Editing a nanobody against a Fibrobacter DUF2513 protein

The starting design was a 123-residue nanobody seated against a mostly helical patch of its target, a DUF2513 domain-containing protein from an unclassified Fibrobacter. All structures and binding effects described here were computed, and none was measured.

Target sequence: MKRDMDLIREIMQDIERTPAGEIWDGEKFAASRNRADVVYTVRLLEQHGFISECTDDTFNGIDFRGCRVDILPTGYDFLDASRNNTLWQKFKDKIKNETPAFTLKLAVELLFKMAGEGLLG

Starting nanobody: QVQLVESGGGLVQAGGSLRLSCTASGRTSSIGSMAWFRQAPGKERDRVSAITSIPDLTWYHDSVKGRFTISRDNAKNTVYLQMNSLKPEDTAVYYCAASEYPLAKDEERYQYWGQGTQVTVSS

Predicted starting complex, target first:
Amino acid sequence: MKRDMDLIREIMQDIERTPAGEIWDGEKFAASRNRADVVYTVRLLEQHGFISECTDDTFNGIDFRGCRVDILPTGYDFLDASRNNTLWQKFKDKIKNETPAFTLKLAVELLFKMAGEGLLG
Amino acid sequence: QVQLVESGGGLVQAGGSLRLSCTASGRTSSIGSMAWFRQAPGKERDRVSAITSIPDLTWYHDSVKGRFTISRDNAKNTVYLQMNSLKPEDTAVYYCAASEYPLAKDEERYQYWGQGTQVTVSS
Repeated sequence: MKRDMDLIREIMQDIERTPAGEIWDGEKFAASRNRADVVYTVRLLEQHGFISECTDDTFNGIDFRGCRVDILPTGYDFLDASRNNTLWQKFKDKIKNETPAFTLKLAVELLFKMAGEGLLG
Repeated sequence: QVQLVESGGGLVQAGGSLRLSCTASGRTSSIGSMAWFRQAPGKERDRVSAITSIPDLTWYHDSVKGRFTISRDNAKNTVYLQMNSLKPEDTAVYYCAASEYPLAKDEERYQYWGQGTQVTVSS
């Protein structure tokens, strides 16, 4: 499964739009997309501390219903850093030719470096 | 549960130097960034410098840029503020602060605070 940075940003933004106290509707989000890609990407976000673990996970998949996902501090900073479309496109261009071994951790470190001086103040 | 302990404050003549240290203990893996703040009597507390969990990303307030250097020793869970060319205007209580946010900007994003250390710069 290949990391999709646009899908990562889309999922994070969709979770952010979920009103306080409501459950993120991951099934609705996945309905218009490749579900396997969405499941893989959600697990990647959980593993990297962008969002909390909230689903009743099975060995074969994630059930997006019945639990609340919380955005964690690194996830909020990712949202802030990824919100500017001009910077986002430059970031994607910089990682475009990277091998599959180029991890989400490395990609996020690059994005934070590109955005971070402005976001730090 | 993160505890921060500052040291290195004191009295110094203008033009002199001091190095502040801040050692973190407890759940230090949750720290995304650290900063130094200062507060002079009757003034608002201001952020002086910050360093992120991302290596070599630092920030300085314009009033200290070029004179102060923030650095980190991850093995010791310690952040340093090297203060050179000190001016009487640098006189303040200096606070170490830590945030779970890697890119914390505003004071309200800092969850953990030290007790502060006094720096006094005499004319």

Numbering runs sequentially along each chain, not by an antibody scheme. The binder's CDR3 loop reached from target P73 and D77 across F112 to the target's C-terminal L119, L120 and G121. Its CDR2 loop lay against target F112, G116, L120 and G121, and its framework residue R47 hydrogen-bonded to the L120 backbone. Each mutant was made from, and compared with, the best design so far, called the baseline.

The first mutant was L103->W. In CDR3, L103 touched target D77, F112, L119 and L120, and its backbone hydrogen-bonded to D77. With tryptophan engineered in, the target was predicted to find the binder a far looser partner, and the edit was dropped. No reliable binding arrangement emerged, so there were no new contacts to read. Perhaps this version of the interface could not accommodate the larger ring.

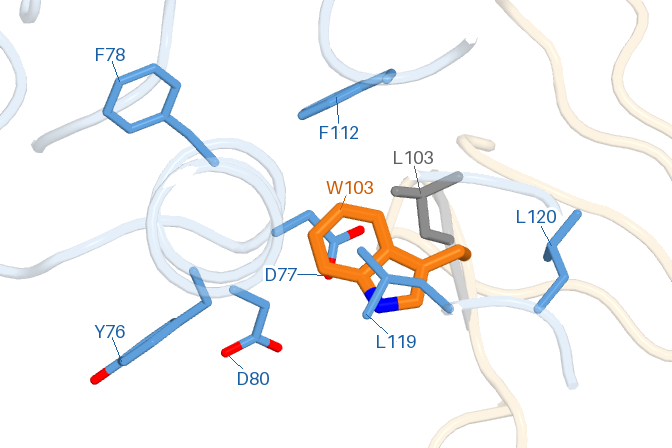
L103->W laid onto the earlier design's pose near target D77, F112, L119 and L120, with the old side chain gray, the new one orange and target residues blue. Each close-up shows one of several predicted models, with close polar atoms joined by dashes; the description keeps to bonds found in a majority of the models.

P102->R changed the neighboring CDR3 proline, which rested on target T74 and F112. When it was introduced, the modelled complex was tighter, and this became the baseline. R102 still touched F112, hydrogen-bonded to T74, and held D77 through a salt bridge and a backbone hydrogen bond, while binder Y101 and R109 lost their contacts with D77. Arginine offers a positive charge and a backbone NH, both absent from proline, which probably suited the acidic aspartate.

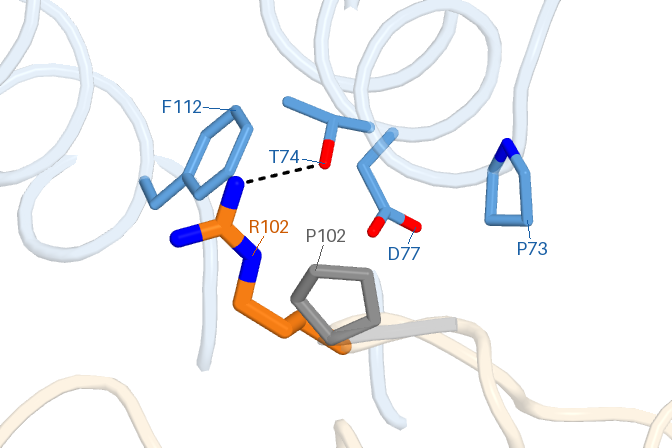
P102->R with target P73, T74, D77 and F112.

T52->V altered a CDR2 threonine that by now had no consistent target contact. Against the baseline, predicted binding was better, and the edit was kept. V52 settled on target L120. Binder P55 also reached target E109, binder R102 reached target V108, and binder L103 shifted its packing from target D77 to D80. Valine swaps threonine's hydroxyl for a methyl, plausibly giving the target leucine a more hydrophobic neighbor of similar size.

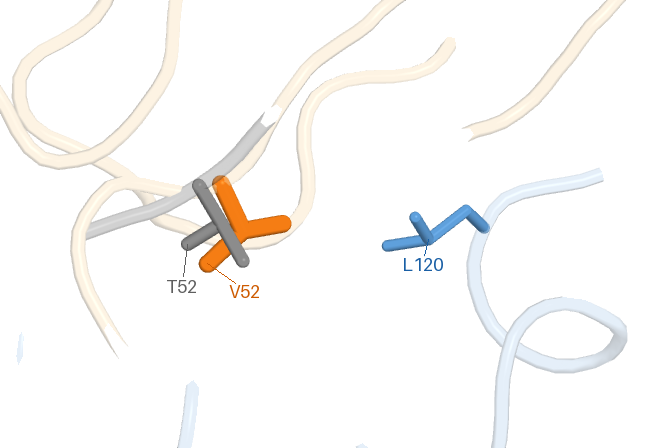
T52->V with target L120.

E100->L replaced a CDR3 glutamate lying against target P73. Upon this edit, the complex was predicted to form about as readily, so the baseline stood. L100 kept the P73 contact, and binder R102 showed a salt bridge to target D77 that the baseline no longer displayed. The charge at position 100 seemed to matter little.

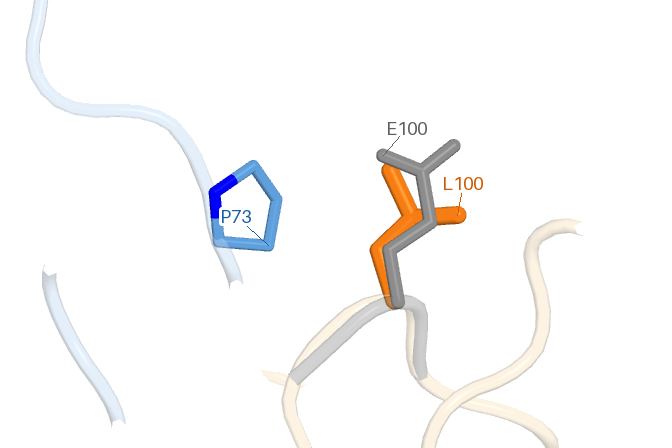
E100->L with target P73.

K105->F changed a CDR3 lysine that lay along target L120 and G121 and hydrogen-bonded to the G121 backbone. In silico, the edit lowered affinity sharply, and lysine stayed. The mutant could not be placed on the target with confidence. Phenylalanine's side chain cannot make that hydrogen bond, and its rigid ring may also have fitted poorly.

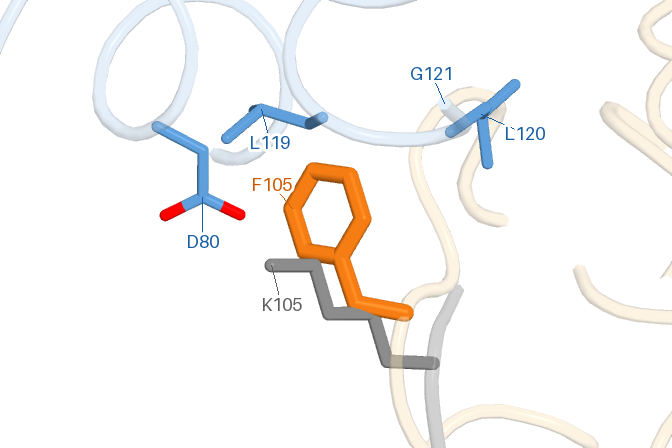
K105->F with target D80, L119, L120 and G121.

K105->L put a smaller hydrophobic residue in place of the same lysine beside target L120 and G121. This mutant was predicted to be a far worse binder than the baseline and was discarded. It too lacked a dependable bound structure. Together, the two results suggested that packing alone could not replace lysine's flexible reach and charged tip.

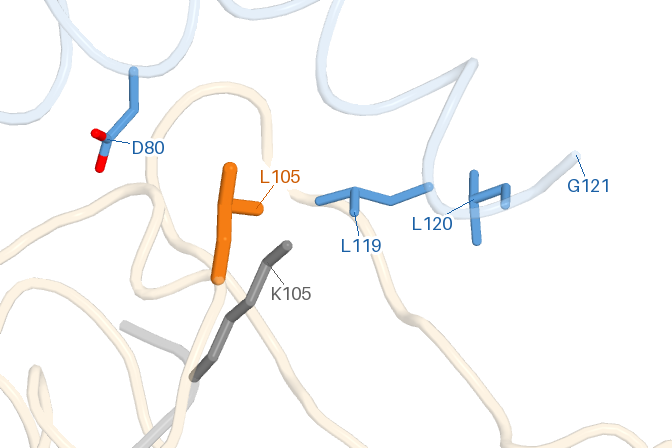
K105->L with target D80, L119, L120 and G121.

L57->A shortened a CDR2 leucine that covered target F112 and G116. With alanine there, the target was expected to find a much looser partner, so leucine remained. No trustworthy placement was found. Glycine leaves an open patch on a helix, and alanine was probably too short to cover it.

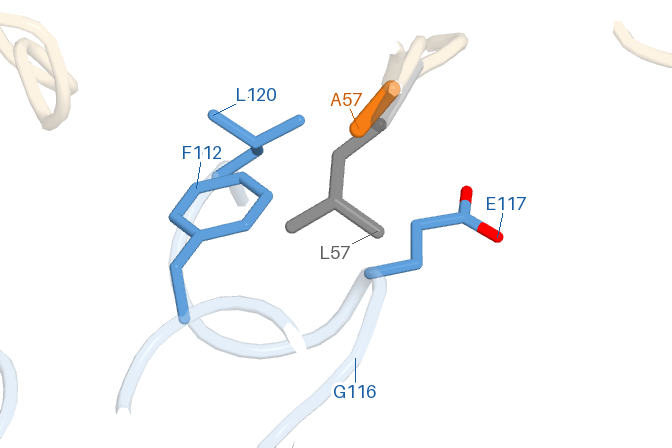
L57->A with target F112, G116, E117 and L120.

T58->K changed a CDR2 threonine that only grazed target E117 and L120. When lysine was introduced, the computed complex was about as tight, and the baseline was retained. K58 made a backbone hydrogen bond to E117. Such a bond does not use lysine's charge, and it apparently added little.

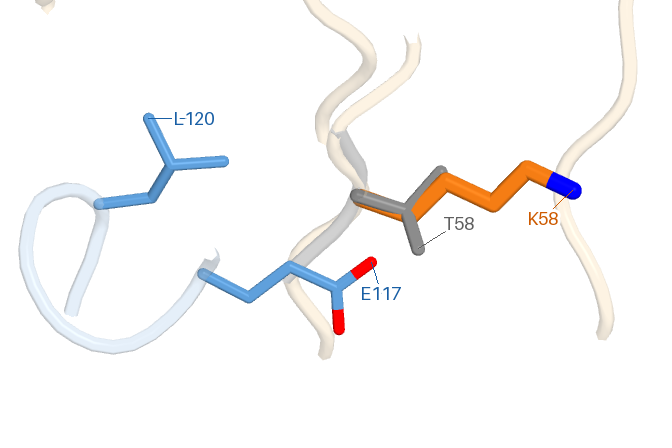
T58->K with target E117 and L120.

L103->W was next made in the baseline carrying R102 and V52, where L103 touched target D80, F112, L119 and L120 and hydrogen-bonded to D77 through its backbone. The comparison predicted better binding, and the mutant became the baseline. W103 hydrogen-bonded to the D77 backbone and spread over target D77, D80, F112, G116 and L119. Binder R102 regained its D77 salt bridge, and binder K105 reached L119. Binder P55, L57 and R102 lost contact with target E109, F112 and V108, respectively.

Tryptophan's broad ring and NH group probably suited this mixed polar and hydrophobic surface. Since the same edit had been strongly disfavored in the starting design, P102->R + T52->V seemed to have changed how the ring could fit, though no mutant separated their roles.

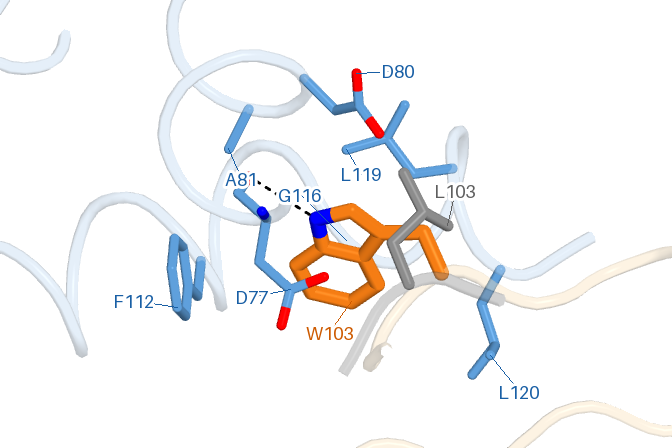
L103->W with target D77, D80, F112, G116 and L119.

R102->T replaced the CDR3 arginine that touched target F112 and held D77 by a salt bridge and a backbone hydrogen bond. Upon this edit, the complex was predicted to form less readily, and arginine stayed. T102 touched both residues and hydrogen-bonded to D77 through backbone and side chain. Binder W103 added a backbone hydrogen bond to D77, and binder R109 formed a salt bridge with target D80. These additions apparently did not make up for a long, positive side chain beside D77.

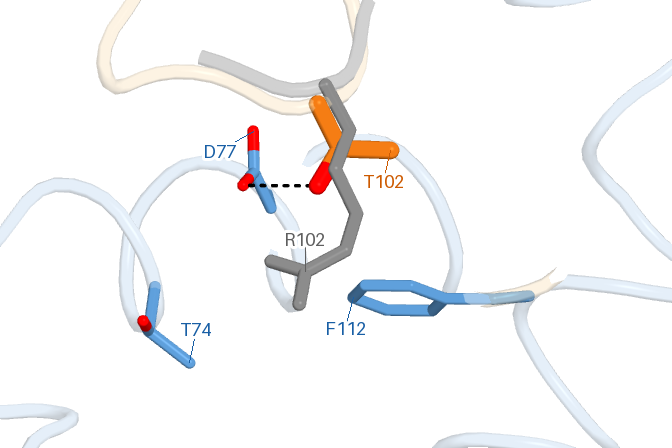
R102->T with target T74, D77 and F112.

L57->A was revisited with W103 present and the leucine now resting only on target G116. In silico, affinity fell, and the edit was set aside. A57 merely brushed target L120, which binder W103 now also contacted. The penalty was milder than before, perhaps because L57 no longer covered target F112, but its reach still seemed to matter.

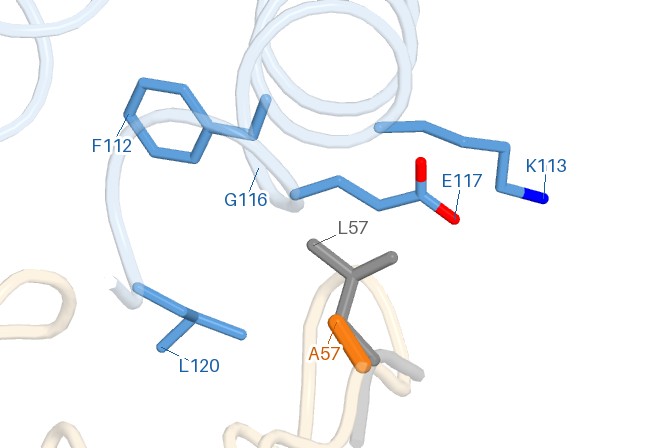
L57->A with target F112, K113, G116, E117 and L120.

E100->L was also repeated, with the glutamate still against target P73. The mutant was predicted to bind about as well as the baseline and was not carried forward. L100 touched P73 as before, again suggesting that either side chain could supply this contact.

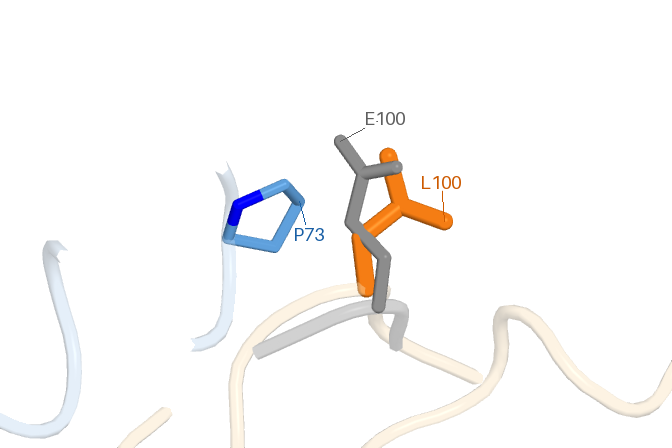
E100->L with target P73.

T58->I changed the CDR2 threonine, now only skimming target L120. With isoleucine built in, the target was expected to find an essentially unchanged partner, and threonine stayed. I58 made the same glancing contact, so its added hydrophobic surface probably had little to be buried against.

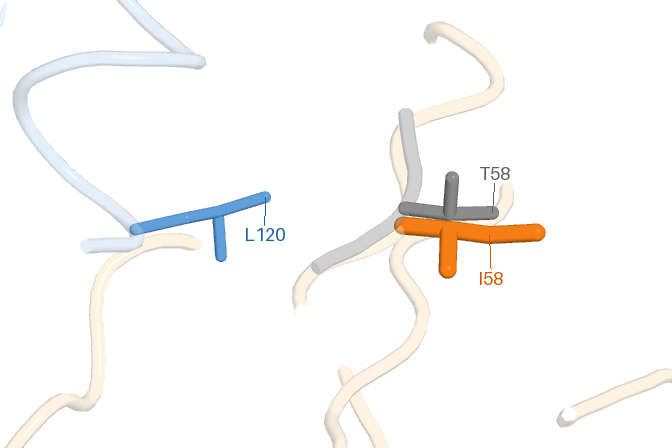
T58->I with target L120.

P55->M replaced a CDR2 proline seated on target F112 and K113. When it was introduced, the modelled complex was weaker, and proline was kept. M55 touched the same pair, but binder I54 lost target E109, while binder R109 gained a salt bridge to target D80. Proline restricts the backbone, so its removal may have relaxed a useful loop shape.

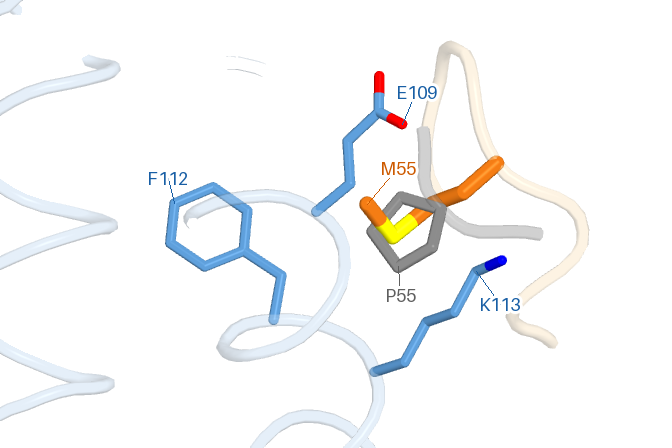
P55->M with target E109, F112 and K113.

A50->Y enlarged a CDR2 alanine that scarcely reached target L120. Relative to the baseline, computed binding was worse, and the edit was dropped. Y50 pressed against L120, as did binder L57 and W103, but binder V52 lost its contact there. The ring may have crowded out the valine, so more neighbors for L120 need not have meant a better fit.

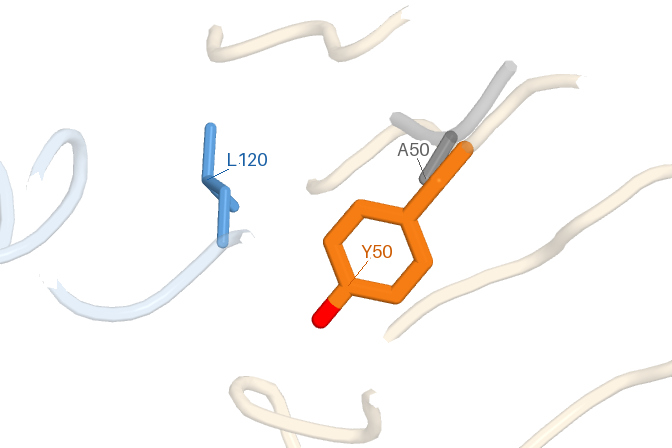
A50->Y with target L120.

D56->E lengthened a CDR2 aspartate with no persistent target contact. Upon this edit, the complex was expected to form about as readily, leaving the baseline in place. E56 made a backbone hydrogen bond to target K113. The contacts did not explain why this brought no gain.

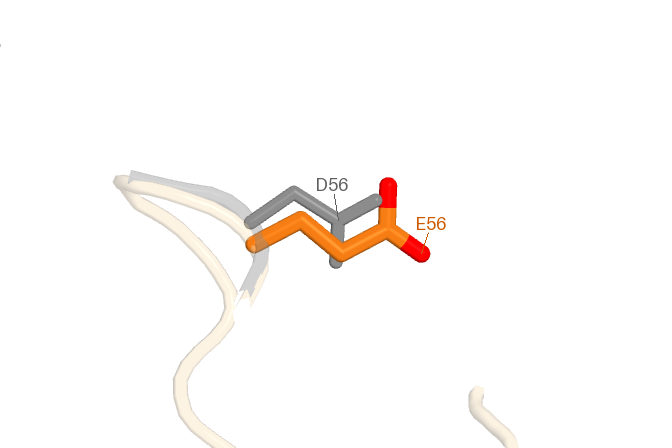
D56->E, with no target residue close enough to be drawn.

E100->I put a branched side chain in place of the CDR3 glutamate beside target P73. In silico, affinity was roughly unaltered, and glutamate stayed. I100 kept the P73 contact, as leucine had, which pointed to a tolerant position.

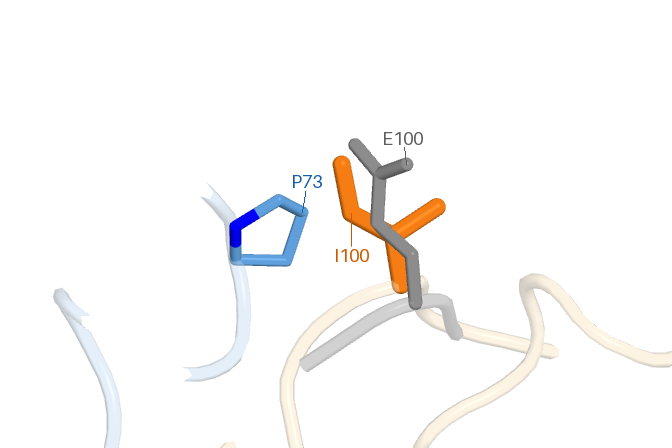
E100->I with target P73.

The best design overall carried T52->V + P102->R + L103->W. It was predicted to bind far better than the starting design, with a confidently modelled interface.

Final nanobody: QVQLVESGGGLVQAGGSLRLSCTASGRTSSIGSMAWFRQAPGKERDRVSAIVSIPDLTWYHDSVKGRFTISRDNAKNTVYLQMNSLKPEDTAVYYCAASEYRWAKDEERYQYWGQGTQVTVSS

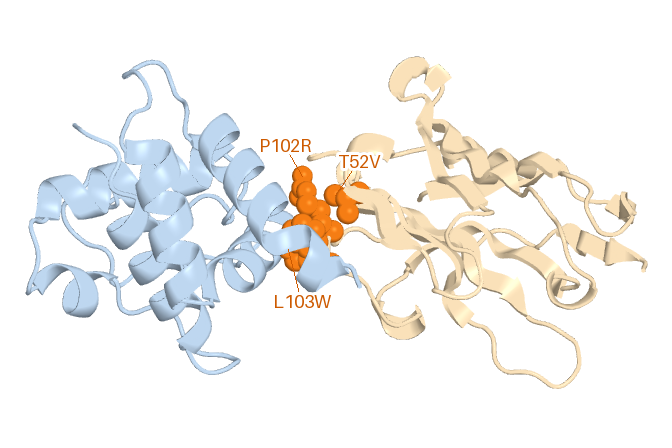
The whole final complex, with the target pale blue, the binder pale orange and side chains that differ from the start as orange spheres.

The predictions favored a binder that met target D77 with a positive charge and covered the nonpolar surface of target F112, G116, L119 and L120. In CDR3, that meant arginine at 102, lysine at 105 beside the target's C-terminus, and tryptophan at 103, which was favored only in the design already carrying R102 and V52. In CDR2, it meant a compact hydrophobic valine at 52, proline at 55 and leucine's reach at 57. Binder R47, I54, W59 and Y101 also lined the interface but were never varied, while positions 56, 58 and 100 accepted the edits tried without benefit. The predictions argued against hydrophobic replacements at 105, shortening 57, giving up the charge at 102 or the proline at 55, and a bulky ring at 50.